# Mutating a minibinder against a DNA helicase

The starting design is a 94-residue minibinder that lays two helices against a DNA helicase, or possibly one domain of it.

Target sequence: MNDRETKAANAFKQRSLGRILIDFLETRRSGMSDSICLNRRGVQFWVEFKALEEWPKRASTCPMARCFEPGQIPFLRERIGWGGRGFVLAKIGTDWLLLNPMFDLFELNSRDLVEVASYAEGLDNIIQFLADLENK

Starting binder: GPLTPEEKEALLANYTADLALAQNAYARLQGLLARTKERLVAIKAKNAANGGGTPRDRRKEQSYKDNIVYAKLWLVEIAERIASLKRKIAEVLA

The two are predicted to dock like this:
Amino acid sequence: MNDRETKAANAFKQRSLGRILIDFLETRRSGMSDSICLNRRGVQFWVEFKALEEWPKRASTCPMARCFEPGQIPFLRERIGWGGRGFVLAKIGTDWLLLNPMFDLFELNSRDLVEVASYAEGLDNIIQFLADLENK
Amino acid sequence: GPLTPEEKEALLANYTADLALAQNAYARLQGLLARTKERLVAIKAKNAANGGGTPRDRRKEQSYKDNIVYAKLWLVEIAERIASLKRKIAEVLA
């Protein structure tokens, strides 16, 4: 993770203390997500962190178009395809977005990203959603 | 043992807030689905008019098709979560 991503991941960890158990993975295979998480209901999920300093100025720009290293999205999609759970947690400026990696995030503009995020903007609401995930 | 009144109030506040968030997410995703369908119609017409389209425009067409599929699947997931939250609220109130 770069410095901005590390700050976002640490903020997530601090705000989720006692509700989500987070293991940051220091040695990873190419594409493996930054963290594996567990809530108090026993639900495991993978989180890939992304951080952008600001929203793009132009409405047509796709903010996530060049955010991912090869294999990062395929890794998450594979876990989801096997019945697991995986998310992209993006901090863009001061906004937090929980994103479903099954969507083609590369072709989504800023408005699209807000709408596809599906969950509350704001870290506390995202943590509440993740803490309340249930086994299927 | 049984929930205290304070515990019931806290659960209801949390479930009600989560329900509102899920309902808003459902409405936003419906909007994205409709817009993506419009984009798909437009890009298909462009690609048909341009000999099948450039590689980039064909990737956009496929992206819109994929996102329509996933938006529909995700709407089902959100609807199931809305139903679950409504049931939990009813259980606390019972």

The binder's first helix runs past target Asp112, Glu115 and Val116. Its second helix covers the target loop containing Met102, Phe103, Asp104 and Glu107. Both the structures and the effects on binding described here are computed, not measured.

Each candidate carries one binder mutation and is compared with the parent, the best design up to that point.

## Tyrosine 70 to phenylalanine

Does this second-helix tyrosine need its hydroxyl? Removing it is predicted to be harmless, without improving on the parent. Either ring rests against target Met102 and Phe103. Binder Arg28 gains hydrogen bonds to the target backbone at Val114 and Ala117, to no evident benefit.

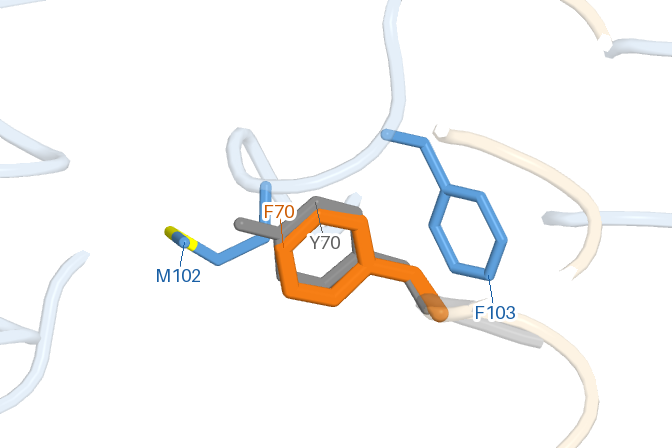
Tyrosine 70 (gray) to phenylalanine (orange), with target Met102 and Phe103 in blue. Here and below, any dashes link polar atoms that lie close in one sampled model; only those that persist from model to model count as bonds in the text.

## Asparagine 67 to aspartate

Can an acid replace this second-helix amide? The mutation is expected to reduce affinity. Aspartate still touches target Phe103 and hydrogen-bonds to the Asp104 backbone, but no longer packs against Asp104, and binder Ser63 loses contact with target Glu107. A negative charge probably suits this acidic loop poorly.

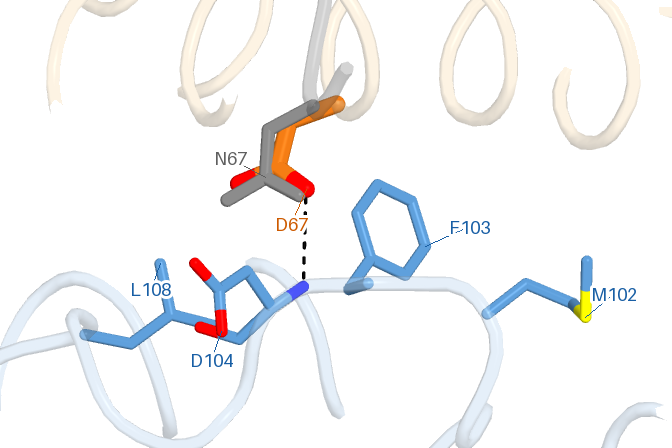
Asparagine 67 to aspartate, with target Phe103 and Asp104.

## Isoleucine 78 to threonine

What if this second-helix residue becomes smaller and more polar? The modelled interaction stays about the same, and the parent stands. Neither side chain makes lasting contact with the target, which may explain the indifference.

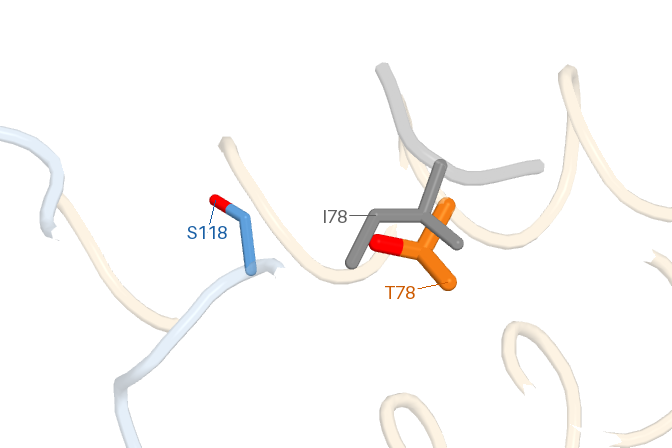
Isoleucine 78 to threonine, with target Ser118.

## Serine 63 to tyrosine

How does a large ring fare at this second-helix position? It is predicted to weaken binding greatly. Both residues lie against target Asp104 and Glu107, but only serine hydrogen-bonds to Asp104. Binder Asp66 also ends up near Asp104, so repulsion may compound the lost bond.

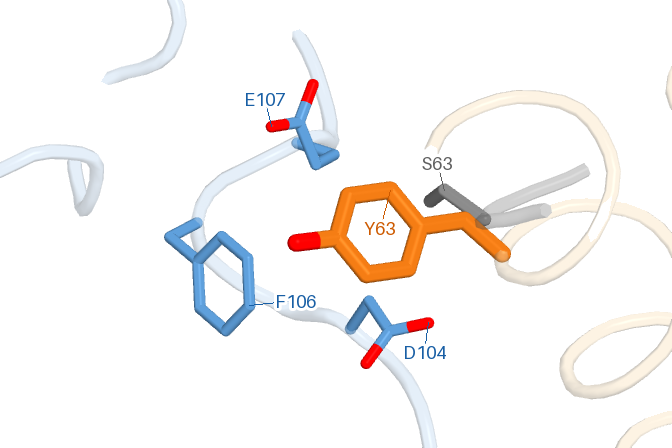
Serine 63 to tyrosine, beside target Asp104 and Glu107.

## Arginine 35 to histidine

Can histidine stand in for this first-helix arginine? Affinity is expected to change little, so the parent stays. Histidine trades salt bridges with target Asp112 and Glu115 for a hydrogen bond and packing with Glu115. Removing a positive charge from beside target Arg111 may offset the loss.

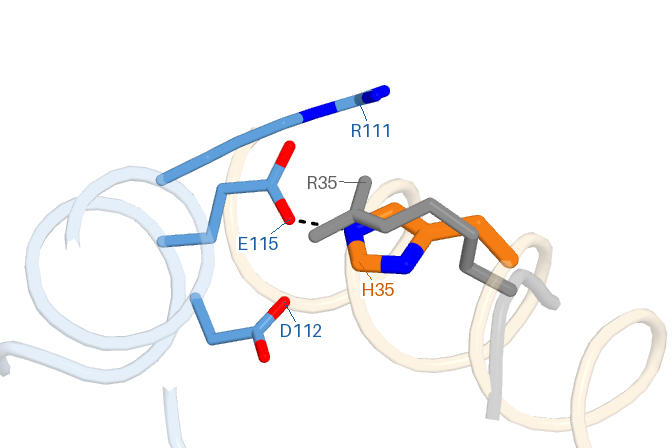
Arginine 35 to histidine, with target Arg111, Asp112 and Glu115.

## Leucine 32 to arginine

What does a positive charge do at this first-helix site? It is predicted to be very harmful. Leucine sits against target Asp112 and Val116, with a backbone hydrogen bond to Glu115. The arginine candidate cannot be placed reliably on the target, so its contacts offer no explanation.

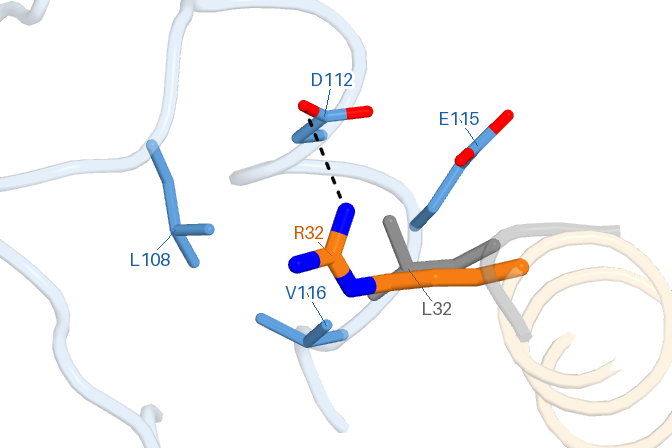
Leucine 32 to arginine, with target Asp112, Glu115 and Val116.

## Leucine 21 to aspartate

Does an acid suit this earlier stretch of the first helix? The modelled interaction gets weaker. Leucine's contact with target Asn125 disappears, and aspartate lies close to target Glu121, where the like charges probably repel.

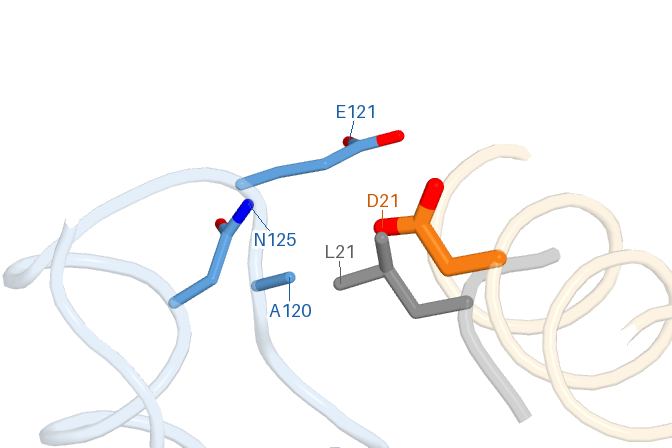
Leucine 21 to aspartate, with target Glu121 and Asn125.

## Lysine 60 to tyrosine

What follows when this second-helix lysine turns aromatic? The mutation is expected to reduce affinity sharply. Lysine only grazes target Glu107, whereas tyrosine settles against it. That added contact does not explain the result, though losing a positive charge near an acidic loop may contribute.

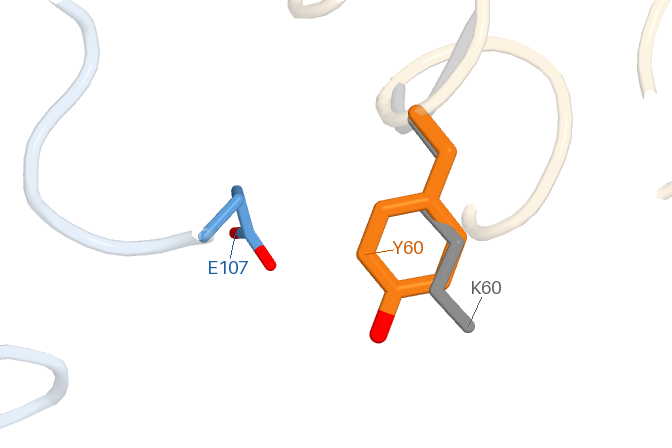
Lysine 60 to tyrosine, beside target Glu107.

## Leucine 21 to asparagine

How about a neutral amide at position 21? It is predicted to be harmless, though leucine stays in the parent. Contact shifts from target Asn125 to Tyr119. Since asparagine resembles aspartate in size, the earlier penalty likely comes from charge.

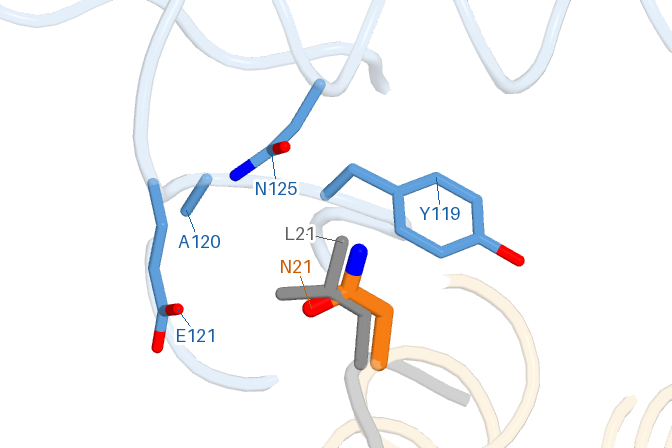
Leucine 21 to asparagine, with target Tyr119, Glu121 and Asn125.

## Alanine 71 to phenylalanine

Does more bulk matter at this second-helix position? Predicted binding hardly changes, and the parent is retained. The ring keeps alanine's contact with target Phe103 and reaches Val116. Meanwhile binder Ser63 and Asn67 lose packing against target Asp104 and Phe103, respectively, so gains and losses may cancel.

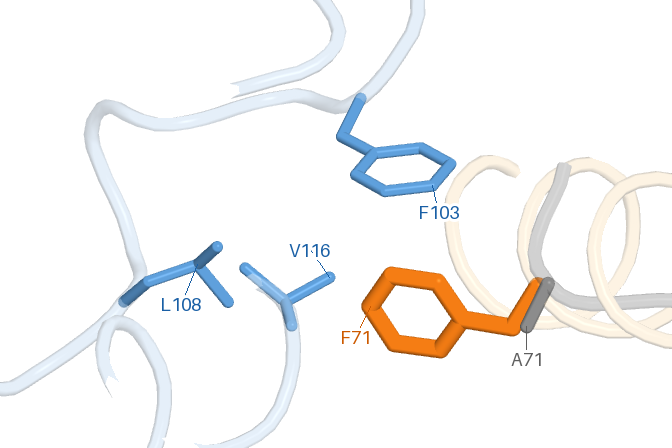
Alanine 71 to phenylalanine, with target Phe103, Leu108 and Val116.

## Leucine 32 to phenylalanine

What does an aromatic ring do at position 32? It is predicted to strengthen binding, and this candidate becomes the parent. Phenylalanine preserves leucine's contacts and adds packing against target Phe103, Leu108 and Glu115. The broader side chain appears to fill a largely hydrophobic patch between the target's loop and helix.

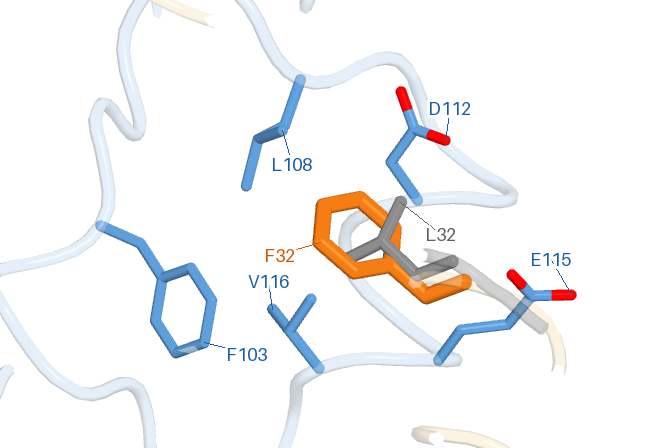
Leucine 32 to phenylalanine, among target Phe103, Leu108, Asp112, Glu115 and Val116.

## Tyrosine 70 to alanine

What happens when position 70 loses its ring altogether? The modelled interaction gets stronger, so Ala70 joins Phe32 in the parent. Alanine still touches target Met102 and Phe103. Binder Leu29 now meets Phe103, and binder Trp74 recovers its starting contact with that ring. Trimming the side chain may let its neighbours close around Phe103.

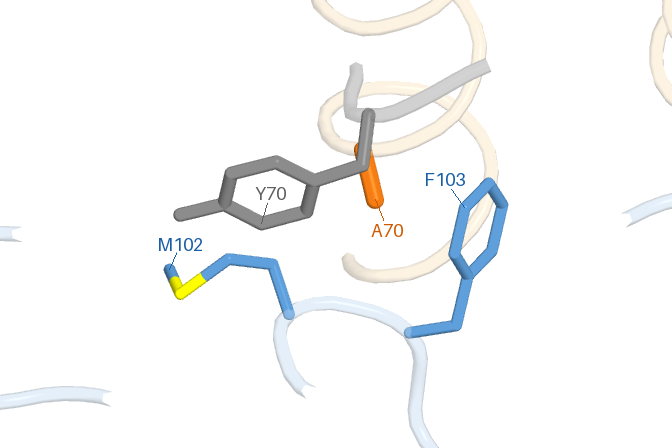
Tyrosine 70 to alanine, beside target Met102 and Phe103.

## Alanine 70 to threonine

Would a small polar group change things here? Threonine is predicted to be harmless but no better, so alanine stays. It keeps the same packing partners and adds a hydrogen bond to the backbone of target Met102. That bond may only repay the cost of taking a hydroxyl out of water.

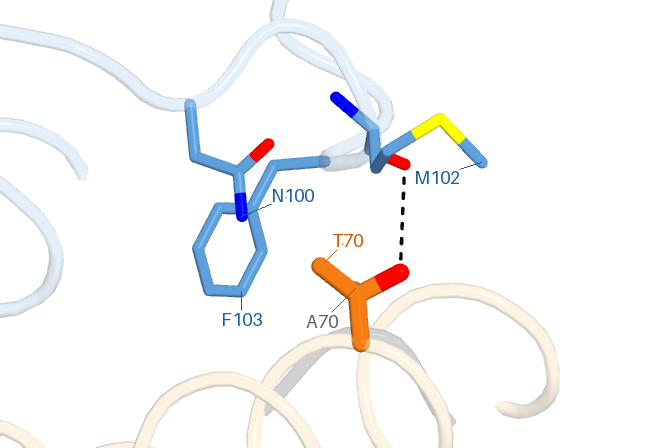
Alanine 70 to threonine, with target Asn100, Met102 and Phe103.

## Leucine 21 to serine

Can position 21 shrink to serine? Expected affinity is about level, leaving the parent unchanged. Leucine by now lies against target Tyr119, Glu121 and Asn125, which serine scarcely reaches. This packing apparently contributes little.

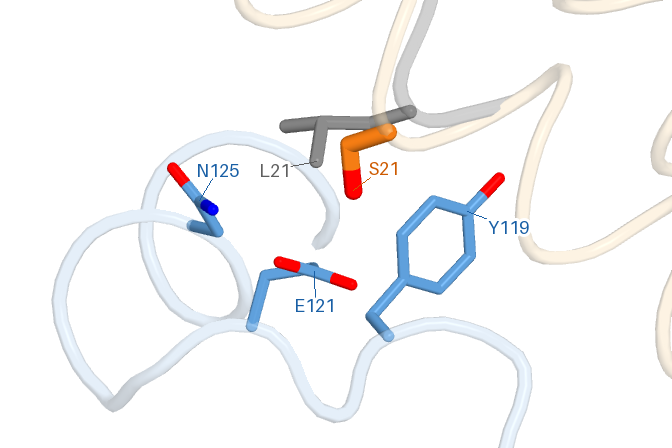
Leucine 21 to serine, with target Tyr119, Glu121 and Asn125.

## Aspartate 18 to lysine

What does reversing this first-helix charge do? The modelled interaction is essentially unchanged, and the mutation is not carried forward. A like-charge pairing with target Asp132 becomes a salt bridge, so the contacts alone would suggest a gain. Water may screen both interactions.

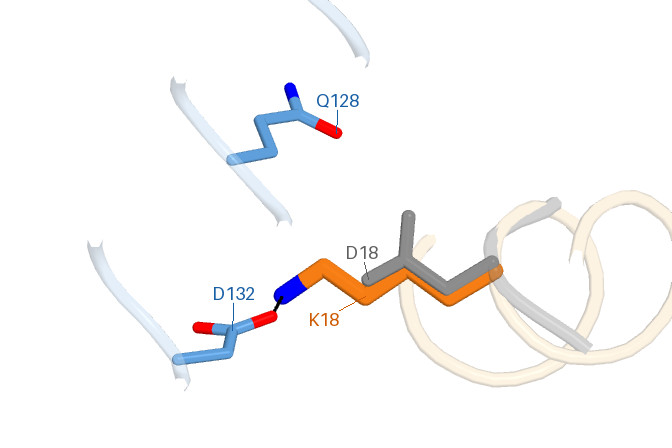
Aspartate 18 to lysine, with target Gln128 and Asp132.

## Phenylalanine 32 to lysine

Can lysine take over from the ring at position 32? The swap is predicted to be harmful. Lysine forms a salt bridge with target Asp112 and still touches Glu115 and Val116, but loses Phe103 and Leu108. Binder Arg35 and Asn67 also lose some packing. An ion pair seems a poor substitute for hydrophobic coverage here.

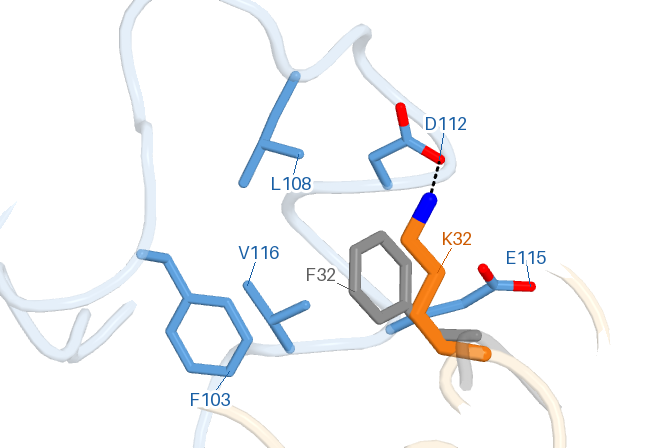
Phenylalanine 32 to lysine, with target Phe103, Leu108 and Asp112.

## Leucine 29 to phenylalanine

How does another ring fare one helical turn from binder Phe32? It is predicted to weaken binding. Both side chains contact target Phe103 and Val116, but binder Trp74 parts from target Phe103, and binder Arg81 from target Phe129. The extra bulk may disturb how the second helix sits.

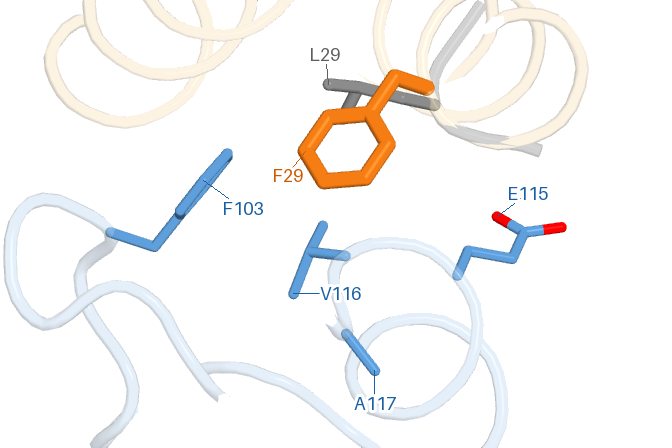
Leucine 29 to phenylalanine, beside target Phe103 and Val116.

## Arginine 35 to tryptophan

What about a large aromatic at position 35? It is predicted to be harmless, with no gain over the parent. Tryptophan merely brushes target Asp112, giving up the salt bridges to Asp112 and Glu115. As with histidine, relief of repulsion from target Arg111 may compensate.

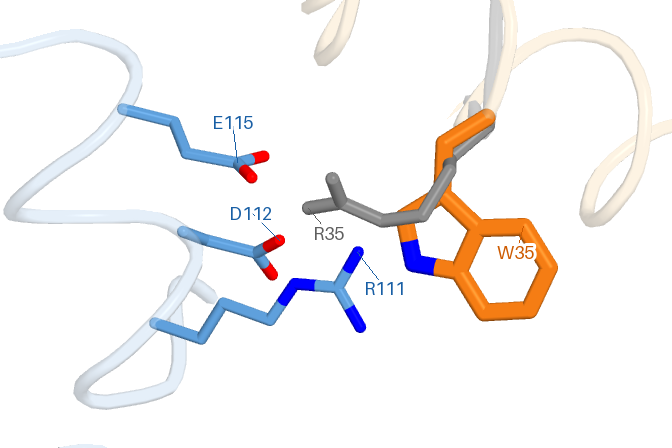
Arginine 35 to tryptophan, with target Arg111, Asp112 and Glu115.

## The resulting design

The best design combines leucine 32 to phenylalanine with tyrosine 70 to alanine. Together they are expected to enhance affinity greatly over the start, and the interface is predicted with confidence.

Final binder: GPLTPEEKEALLANYTADLALAQNAYARLQGFLARTKERLVAIKAKNAANGGGTPRDRRKEQSYKDNIVAAKLWLVEIAERIASLKRKIAEVLA

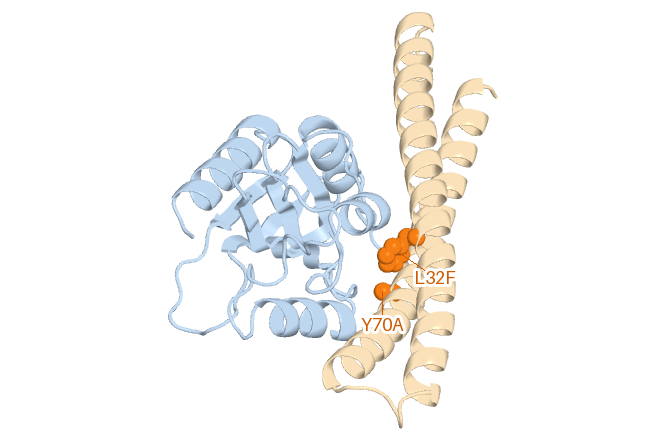
The whole final complex, with the target pale blue, the binder pale orange, and the mutated side chains Phe32 and Ala70 as orange spheres.

## What this target wants from a binder

The predictions favor a snug hydrophobic cluster around target Phe103, formed by binder Leu29, Phe32, Ala70, Ala71 and Trp74. Size matters position by position: phenylalanine does best at 32, a small residue such as alanine or threonine at 70, and leucine beats phenylalanine at 29. Extra bulk at 71 brings no advantage.

Facing target Asp104 and Glu107, the models prefer compact, neutral hydrogen-bonding residues at binder positions 63 and 67, and lysine over tyrosine at 60. Binder Arg56 and Arg59 supply salt bridges there, although no candidate tests them.

Binder positions 18, 35 and 78 tolerate the replacements tried, and 21 accepts neutral polar ones. The predictions argue against positive charge at 32, aspartate at 21 or 67, and aromatic rings at 29, 60 or 63.